# Designing a minibinder against the protease Prp

A lone phenylalanine stands out on the largely helical binding site of Prp, a ribosomal processing cysteine protease from Eubacteriales. Its aromatic ring lies beyond a stretch of asparagines and serines, which in turn borders a patch of alanines and branched nonpolar side chains.

Target sequence: MIRVTIMQDSLGEPVGFVTEGHAEYAEAGRDIICAAVSVLVLNAVNSVEQFTEDGFQAEQEQESGKIRFHFTEEPSVSGRLLIRSMILGLEQIQEEYGTDYLRLQFEEV

Starting 85-residue minibinder: MSLEEVFEKMIDIFEDFLENGEDPEELIEKLEDLYEELKEEDSPAAILVKLAIKQFNTLLAANEEVDSDKAGKNVLDTLKQAFEQ

This is the structural model for those sequences.
């Protein structure tokens, strides 16, 4: 199972996220879910970097594959849109394939 | 169709778009054709194609100065990066 935790500010705006989990299940369809999550997360980070001037930190732990991302300043309209688009994609995966493979969580910071 | 074949087909579609100077409507049409093919096979990989279309359109909406070539290149690079993992 993959877990994605979205950190929100007091207004409910996303300010960061953490992805966790291993593709330890060798069944068909689970590899596709991992691939879909990877595509969404990598696209969001790469797009914030290339198409916004937003300050952020992003780290990937090589062994676990864990990714941490957070804005270091107030995110722009574009930065918010890119992260919200990632969240909508993750919600779509949950809706289509169930929560056994991907769990999306929200925490206030 | 395997997960590898889906990635390879999407990568080929984005590479053709960039190399041949195709317009965005042609890119989306090819991706939608691939999506429909996968749905007819009941392939769970169809979601990857749907996400690529969404990512491309989101980039165009995120900043009016992002042209379709830059959006396509970013999606292509992301697909290649994810495929290698």
């Amino acid at each position: 199972m993959i877990r994605v935790t979205i950190m929100q500010d007091s207004l409910g705006e996303p300010v960061g996220f953490v992805t966790e989990g291993h593709a330890e299940y060798a069944e068909a369809g689970r590899d596709i879910i991992c691939a879909a999550v990877s595509v969404l997360v990598l696209n969001a980070v790469n797009s914030v970097e290339q198409f916004t001037e937003d300050g952020f930190q992003a780290e990937q732990e090589q062994e676990s594959g864990k990714i941490r991302f957070h804005f270091t300043e107030e995110p722009s309209v574009s930065g918010r849109l890119l992260i919200r688009s990632m969240i909508l994609g993750l919600e779509q995966i949950q809706e289509e394939y169930g929560t056994d493979y991907l769990r999306l969580q929200f925490e206030e910071v | 169709m395997s997960l590898e074949e889906v990635f390879e087909k999407m990568i080929d579609i984005f590479e053709d778009f960039l190399e041949n100077g195709e317009d965005p409507e042609e890119l989306i049409e090819k991706l939608e054709d691939l999506y429909e093919e996968l749905k007819e096979e009941d392939s769970p990989a169809a979601i990857l194609v749907k996400l690529a279309i969404k990512q491309f359109n989101t980039l165009l909406a995120a900043n009016e100065e992002v042209d379709s070539d830059k959006a396509g290149k970013n999606v292509l690079d992301t697909l290649k990066q994810a495929f290698e993992q």

Every structure and binding outcome described here is a computational prediction, and none is measured.

At the start, the binder's third helix runs across the target from Ile32 to Phe51. Its first helix reaches target Ala35 and Val39, and its fourth lies along the target from Val39 to Phe51. Each step edits the parent, meaning the best design so far, and edits are carried forward only when the design ranks higher.

## Step 1. Leu48Gln

Binder Leu48, in the third helix, rests on target Ala35 and Ala36. With glutamine here, the design ranks far lower. The new side chain still meets both alanines and hydrogen bonds to the backbone of target Ile32, while binder Pro44 loses its backbone bond to target Tyr97. Burying an amide against methyl groups probably costs more than the new bond repays.

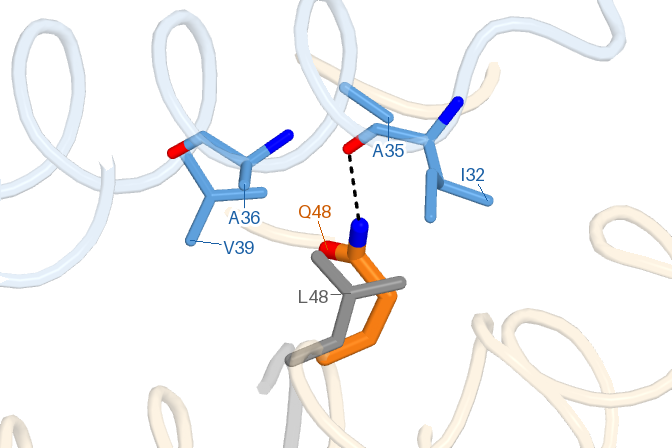
Leu48Gln, with the old side chain in gray, the new one in orange, and target Ile32, Ala35, Ala36 and Val39 in blue. Throughout, dashed lines are the polar contacts of just the one model drawn; the text counts only contacts that most of the models share.

## Step 2. Leu48His/Lys54Tyr

Histidine replaces the same leucine over the target's alanines, and tyrosine replaces binder Lys54, which grazes target Ser85, Leu88 and Gly89. The pair ranks far lower. Neither new side chain can be placed reliably, so the contacts offer no explanation. A polar ring may suit the alanines poorly, but either edit could be responsible.

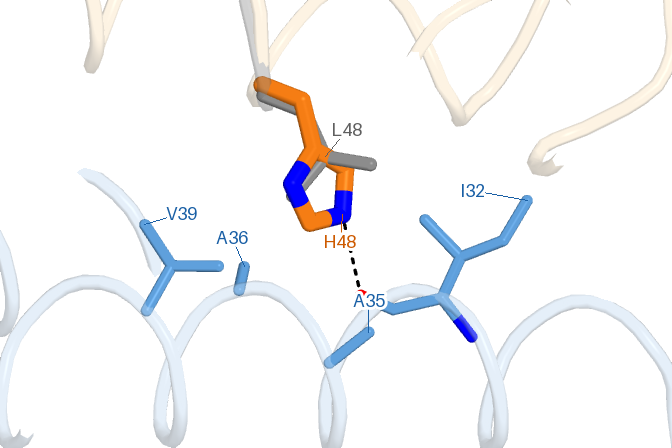
Leu48His beside target Ile32, Ala35, Ala36 and Val39.

## Step 3. Leu51Val/Lys70Ser

Binder Leu51 lies against target Ala36 and Leu40, and Lys70, in the fourth helix, leans on target Phe51. Shortening both gives a design that ranks lower. The valine trades Ala36 for target Val39, the serine still meets Phe51, and binder Ala82 leaves Val39. Thinner nonpolar cover at either position could account for the drop.

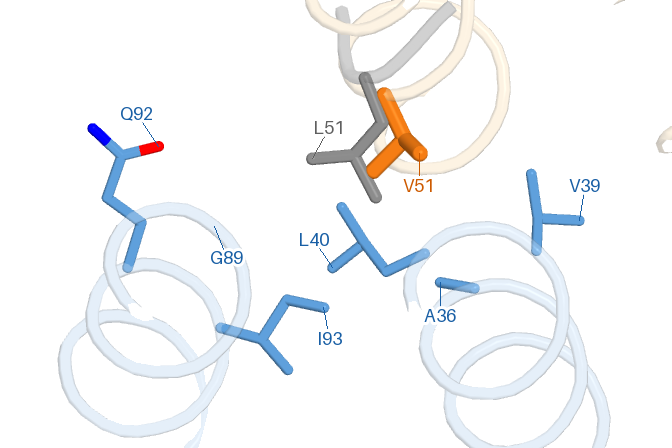
Leu51Val among target Ala36, Val39, Leu40 and Ile93.

## Step 4. Lys50Ala/Ala82Ser

Binder Lys50 only brushes target Gln92, while Ala82, late in the fourth helix, sits on target Val39. This variant ranks lower than the parent. The new alanine has no lasting partner, and the serine gives up Val39 for a backbone hydrogen bond to target Arg30. The lost nonpolar contact may matter, though so may the lysine's charge.

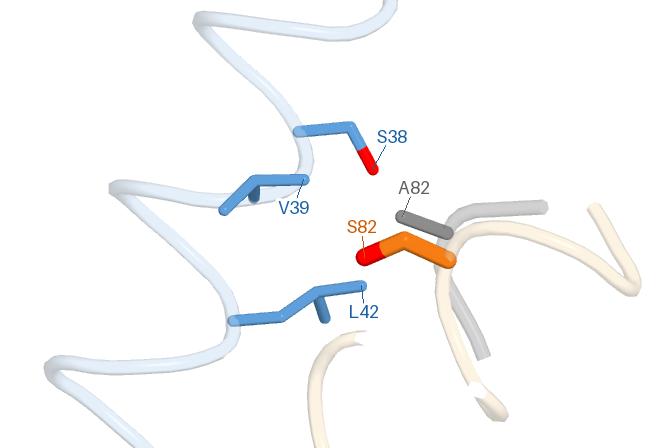
Ala82Ser near target Ser38, Val39 and Leu42.

## Step 5. Thr78Ile

From the fourth helix, binder Thr78 touches target Val39, Leu42 and Asn43 and hydrogen bonds to Asn46. Isoleucine in its place ranks lower. It lies against Leu42, Asn43 and Asn46, but the hydrogen bond and the Val39 contact are gone. Threonine probably suits this boundary because it offers a methyl group to the nonpolar side and a hydroxyl to the polar side.

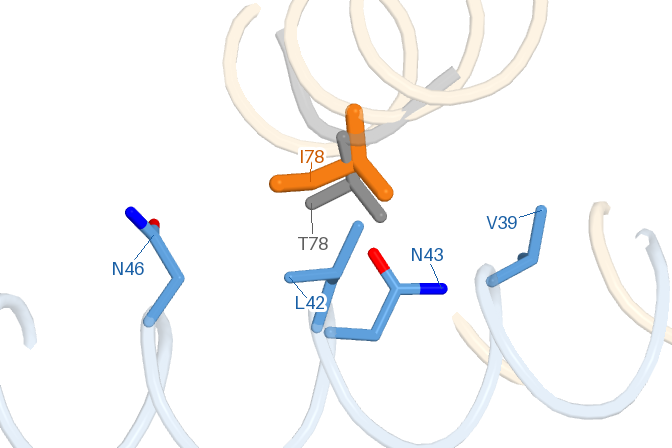
Thr78Ile with target Val39, Leu42, Asn43 and Asn46.

## Step 6. Leu59Asn

Binder Leu59, in the third helix, contacts target Phe51. The asparagine variant ranks higher and becomes the parent. Asn59 keeps the ring contact while nearby hydrogen bonds rearrange: binder Lys54 gains target Ser85, binder Asn74 exchanges target Asn43 for Gln50, and binder Gln55 releases the backbone of target Val39. With target Asn43 and Ser47 close by, an amide plausibly fits these surroundings better than leucine.

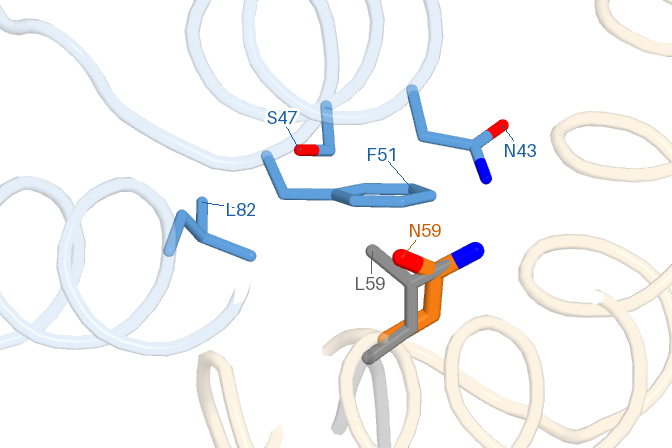
Leu59Asn among target Asn43, Ser47, Phe51 and Leu82.

## Step 7. Ala62Gly

At the end of the third helix, binder Ala62 touches target Leu82 and bonds through its backbone to target Ser78. Without its methyl group, the design ranks far lower. Glycine holds neither contact steadily. It has no side chain to offer the leucine, and its flexibility may loosen the helix end that positions the backbone bond.

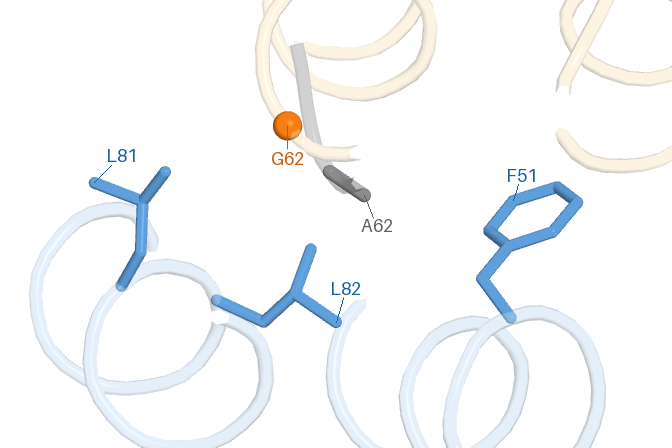
Ala62Gly beside target Phe51, Leu81 and Leu82.

## Step 8. Pro44Glu/Val75Met

Binder Pro44 opens the third helix, touching target Ile32 and making a backbone hydrogen bond to target Tyr97. Binder Val75, in the fourth helix, has no regular target partner. Together the edits rank higher, and both join Asn59 in the parent.

Glu44 lies against target Tyr25 and hydrogen bonds to it, while Met75 just reaches target Asn43. Binder Gln55 gains target Leu40 and a bond to Ser85, which binder Lys54 releases. Engaging the tyrosine is a plausible benefit, but the methionine could also adjust how the helices sit, so neither edit earns the credit alone.

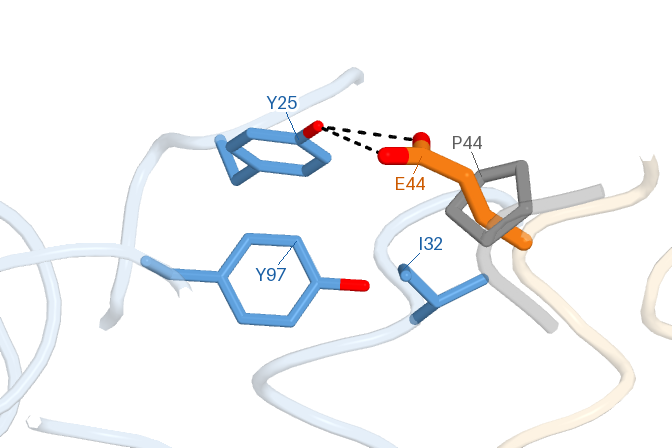
Pro44Glu with target Tyr25, Ile32 and Tyr97.

## Step 9. Leu48Phe/Gln55Glu

Binder Leu48 covers target Ala35 and Ala36, and binder Gln55 touches target Leu40 and Asn43 while hydrogen bonding to Asn43 and Ser85. The edited design ranks lower. The phenylalanine spreads over target Ile32, Ala36 and Val39, leaving Ala35. The glutamate keeps the glutamine's bonding partners, but binder Glu44 loses its bond to target Tyr25. An oversized ring, a partly buried charge, or both may be the cause.

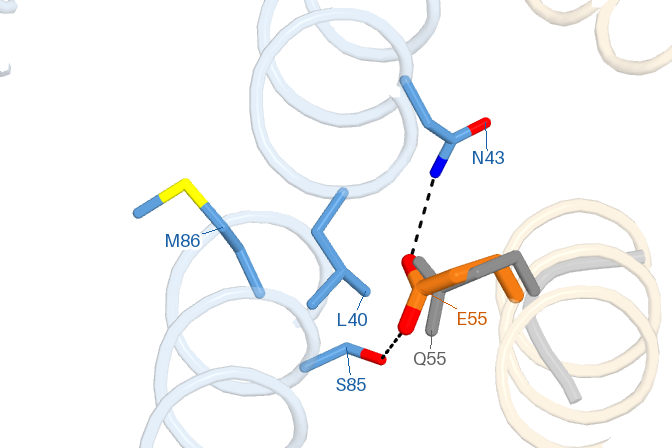
Gln55Glu among target Leu40, Asn43, Ser85 and Met86.

## Step 10. Lys54Glu

In the current parent, binder Lys54 hydrogen bonds to target Gln92. Reversing its charge leaves the rank about the same, so lysine stays. Glutamate also bonds to Gln92, probably because the target's amide can serve as either donor or acceptor.

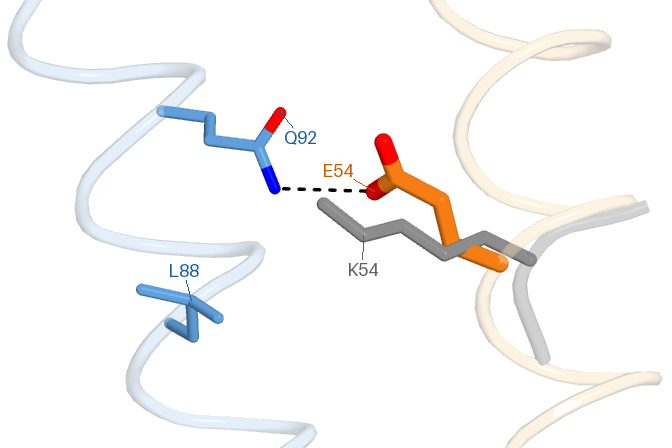
Lys54Glu near target Leu88 and Gln92.

## Step 11. Leu48Ala

This edit trims binder Leu48, on target Ala35 and Ala36, to a methyl group. The result ranks far lower. Alanine makes no stable contact with the target, and binder Gln55 loses its bond to target Ser85. Read alongside the glutamine variant, this suggests that the position needs both reach and nonpolar character to fill the space above the target's alanines.

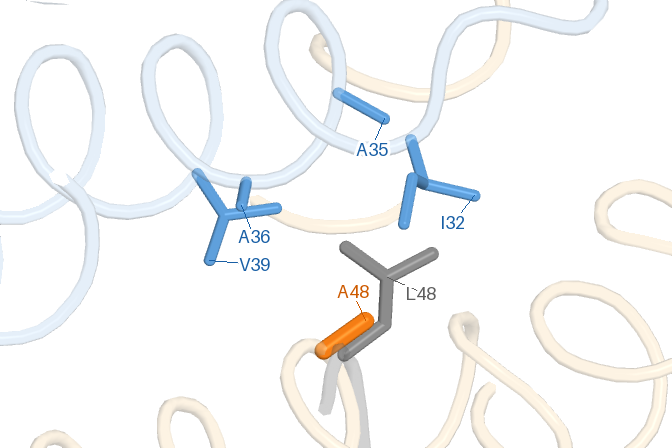
Leu48Ala with target Ile32, Ala35, Ala36 and Val39.

## Step 12. Leu3Arg

Binder Leu3, in the first helix, touches target Arg30 and Ala35. Arginine here ranks lower. It shifts to target Asp31 and Ile32 without forming a salt bridge, and binder Glu44 comes away from target Tyr25. The long, charged side chain may disturb how the binder meets this target loop.

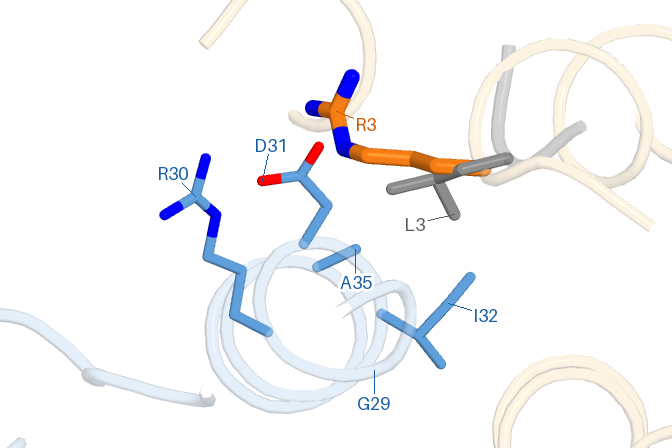
Leu3Arg beside target Gly29, Arg30, Asp31, Ile32 and Ala35.

## Step 13. Asp77Arg

Binder Asp77, in the fourth helix, has no persistent contact with the target. The arginine variant ranks about level with the parent and is not kept. Arg77 reaches target Asn46 and forms a salt bridge with Glu49, while binder Lys70 leaves target Phe51. Exposed salt bridges often add little because water competes for both charges, which may apply here.

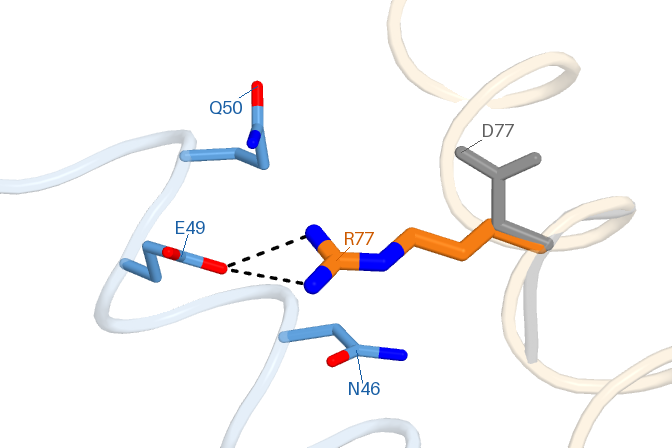
Asp77Arg near target Asn46, Glu49 and Gln50.

## Step 14. Gln55Thr

Binder Gln55 spans target Leu40, Asn43 and Ser85, hydrogen bonding to the polar pair. With threonine the rank is essentially unchanged, and the parent stands. The shorter residue touches only Asn43, and binder Asn59 and Asn74 lose their bonds to target Ser47. These bonds may be worth little overall, or a new contact between binder Ala62 and target Phe51 may compensate.

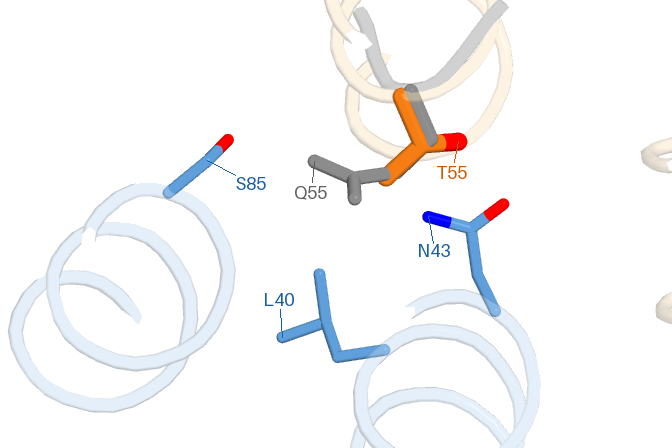
Gln55Thr with target Leu40, Asn43 and Ser85.

## Step 15. Leu51Val/Asp77Arg

Valine replaces binder Leu51, on target Ala36 and Leu40, and arginine replaces the unengaged binder Asp77. The combination ranks about the same, so neither edit is adopted. Val51 meets target Val39 and Leu40, and Arg77 again pairs with target Glu49.

Since the arginine alone changes little, valine appears tolerable in this parent. That casts suspicion on Lys70Ser in step 3, although the parents differ.

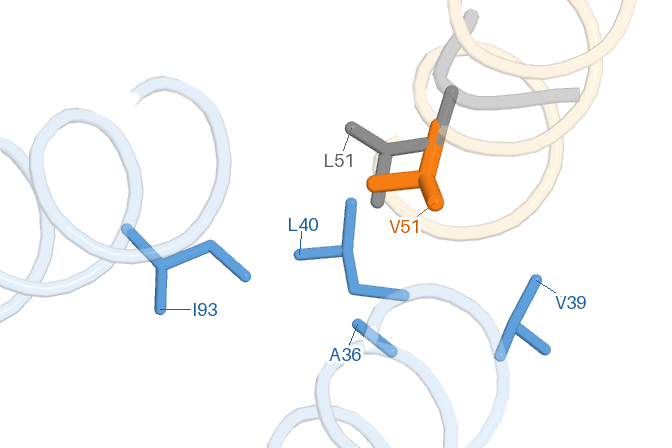
Leu51Val beside target Ala36, Val39, Leu40 and Ile93.

## Step 16. Phe7Trp

Binder Phe7, in the first helix, lies over target Ala35 and Val39. Enlarging the ring makes no real difference to the rank, and phenylalanine remains. Tryptophan covers the same residues, while binder Leu3 loses Ala35. There seems to be room for the extra bulk but no reward for it.

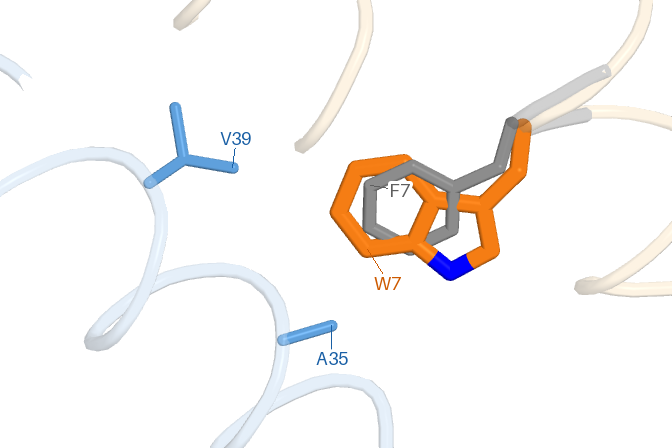
Phe7Trp with target Ala35 and Val39.

## Step 17. Gln85Met

Gln85, at the binder's C-terminus, skims target Ser38, Leu42 and Gln60. Methionine ranks roughly even with the parent and is not carried forward. It settles against Leu42, but a chain end is probably too mobile to gain much from that contact.

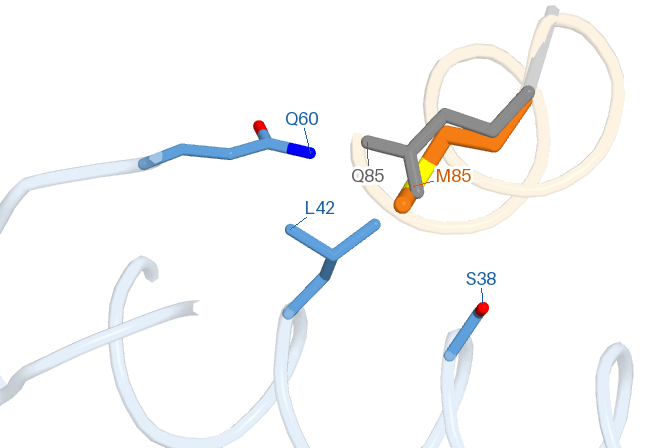
Gln85Met near target Ser38, Leu42 and Gln60.

## The resulting design

The best design is the one from step 8, carrying Pro44Glu/Leu59Asn/Val75Met. It ranks far higher than the start, and its interface is predicted with confidence.

Final sequence: MSLEEVFEKMIDIFEDFLENGEDPEELIEKLEDLYEELKEEDSEAAILVKLAIKQFNTNLAANEEVDSDKAGKNMLDTLKQAFEQ

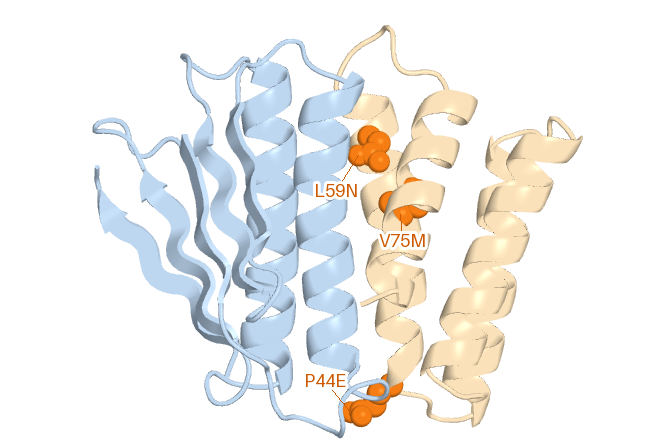
The whole final complex, with the target in pale blue, the binder in pale orange and the side chains of Pro44Glu/Leu59Asn/Val75Met as orange spheres.

## What this target wants from a binder

The predictions favor nonpolar cover over target Ala35, Ala36, Val39 and Leu40, supplied by binder Leu3, Phe7, Leu48, Leu51 and Ala82. Leucine at position 48 is the clearest preference, while position 7 accepts tryptophan and position 51 appears to tolerate valine.

Where the target turns polar, the predictions favor compact hydrogen-bonding side chains. Binder Thr78 bonds to target Asn46, and in the final model binder Asn59 and Asn74 bond to target Asn43 and Ser47 while touching Phe51. At the ends of the binder's third helix, they favor Ala62 against target Leu82 and Glu44 against target Tyr25, the glutamate having been tested only together with Met75. Binder positions 54, 55, 77 and 85 show some latitude.

The edits to avoid, on these predictions, are a polar or very small residue at binder position 48, glycine at 62, arginine at 3 and isoleucine in place of the hydroxyl-bearing Thr78. Added contacts at the rim bring no clear gain in predicted binding, so the priority is to match each central side chain to the size and polarity of the surface beneath it.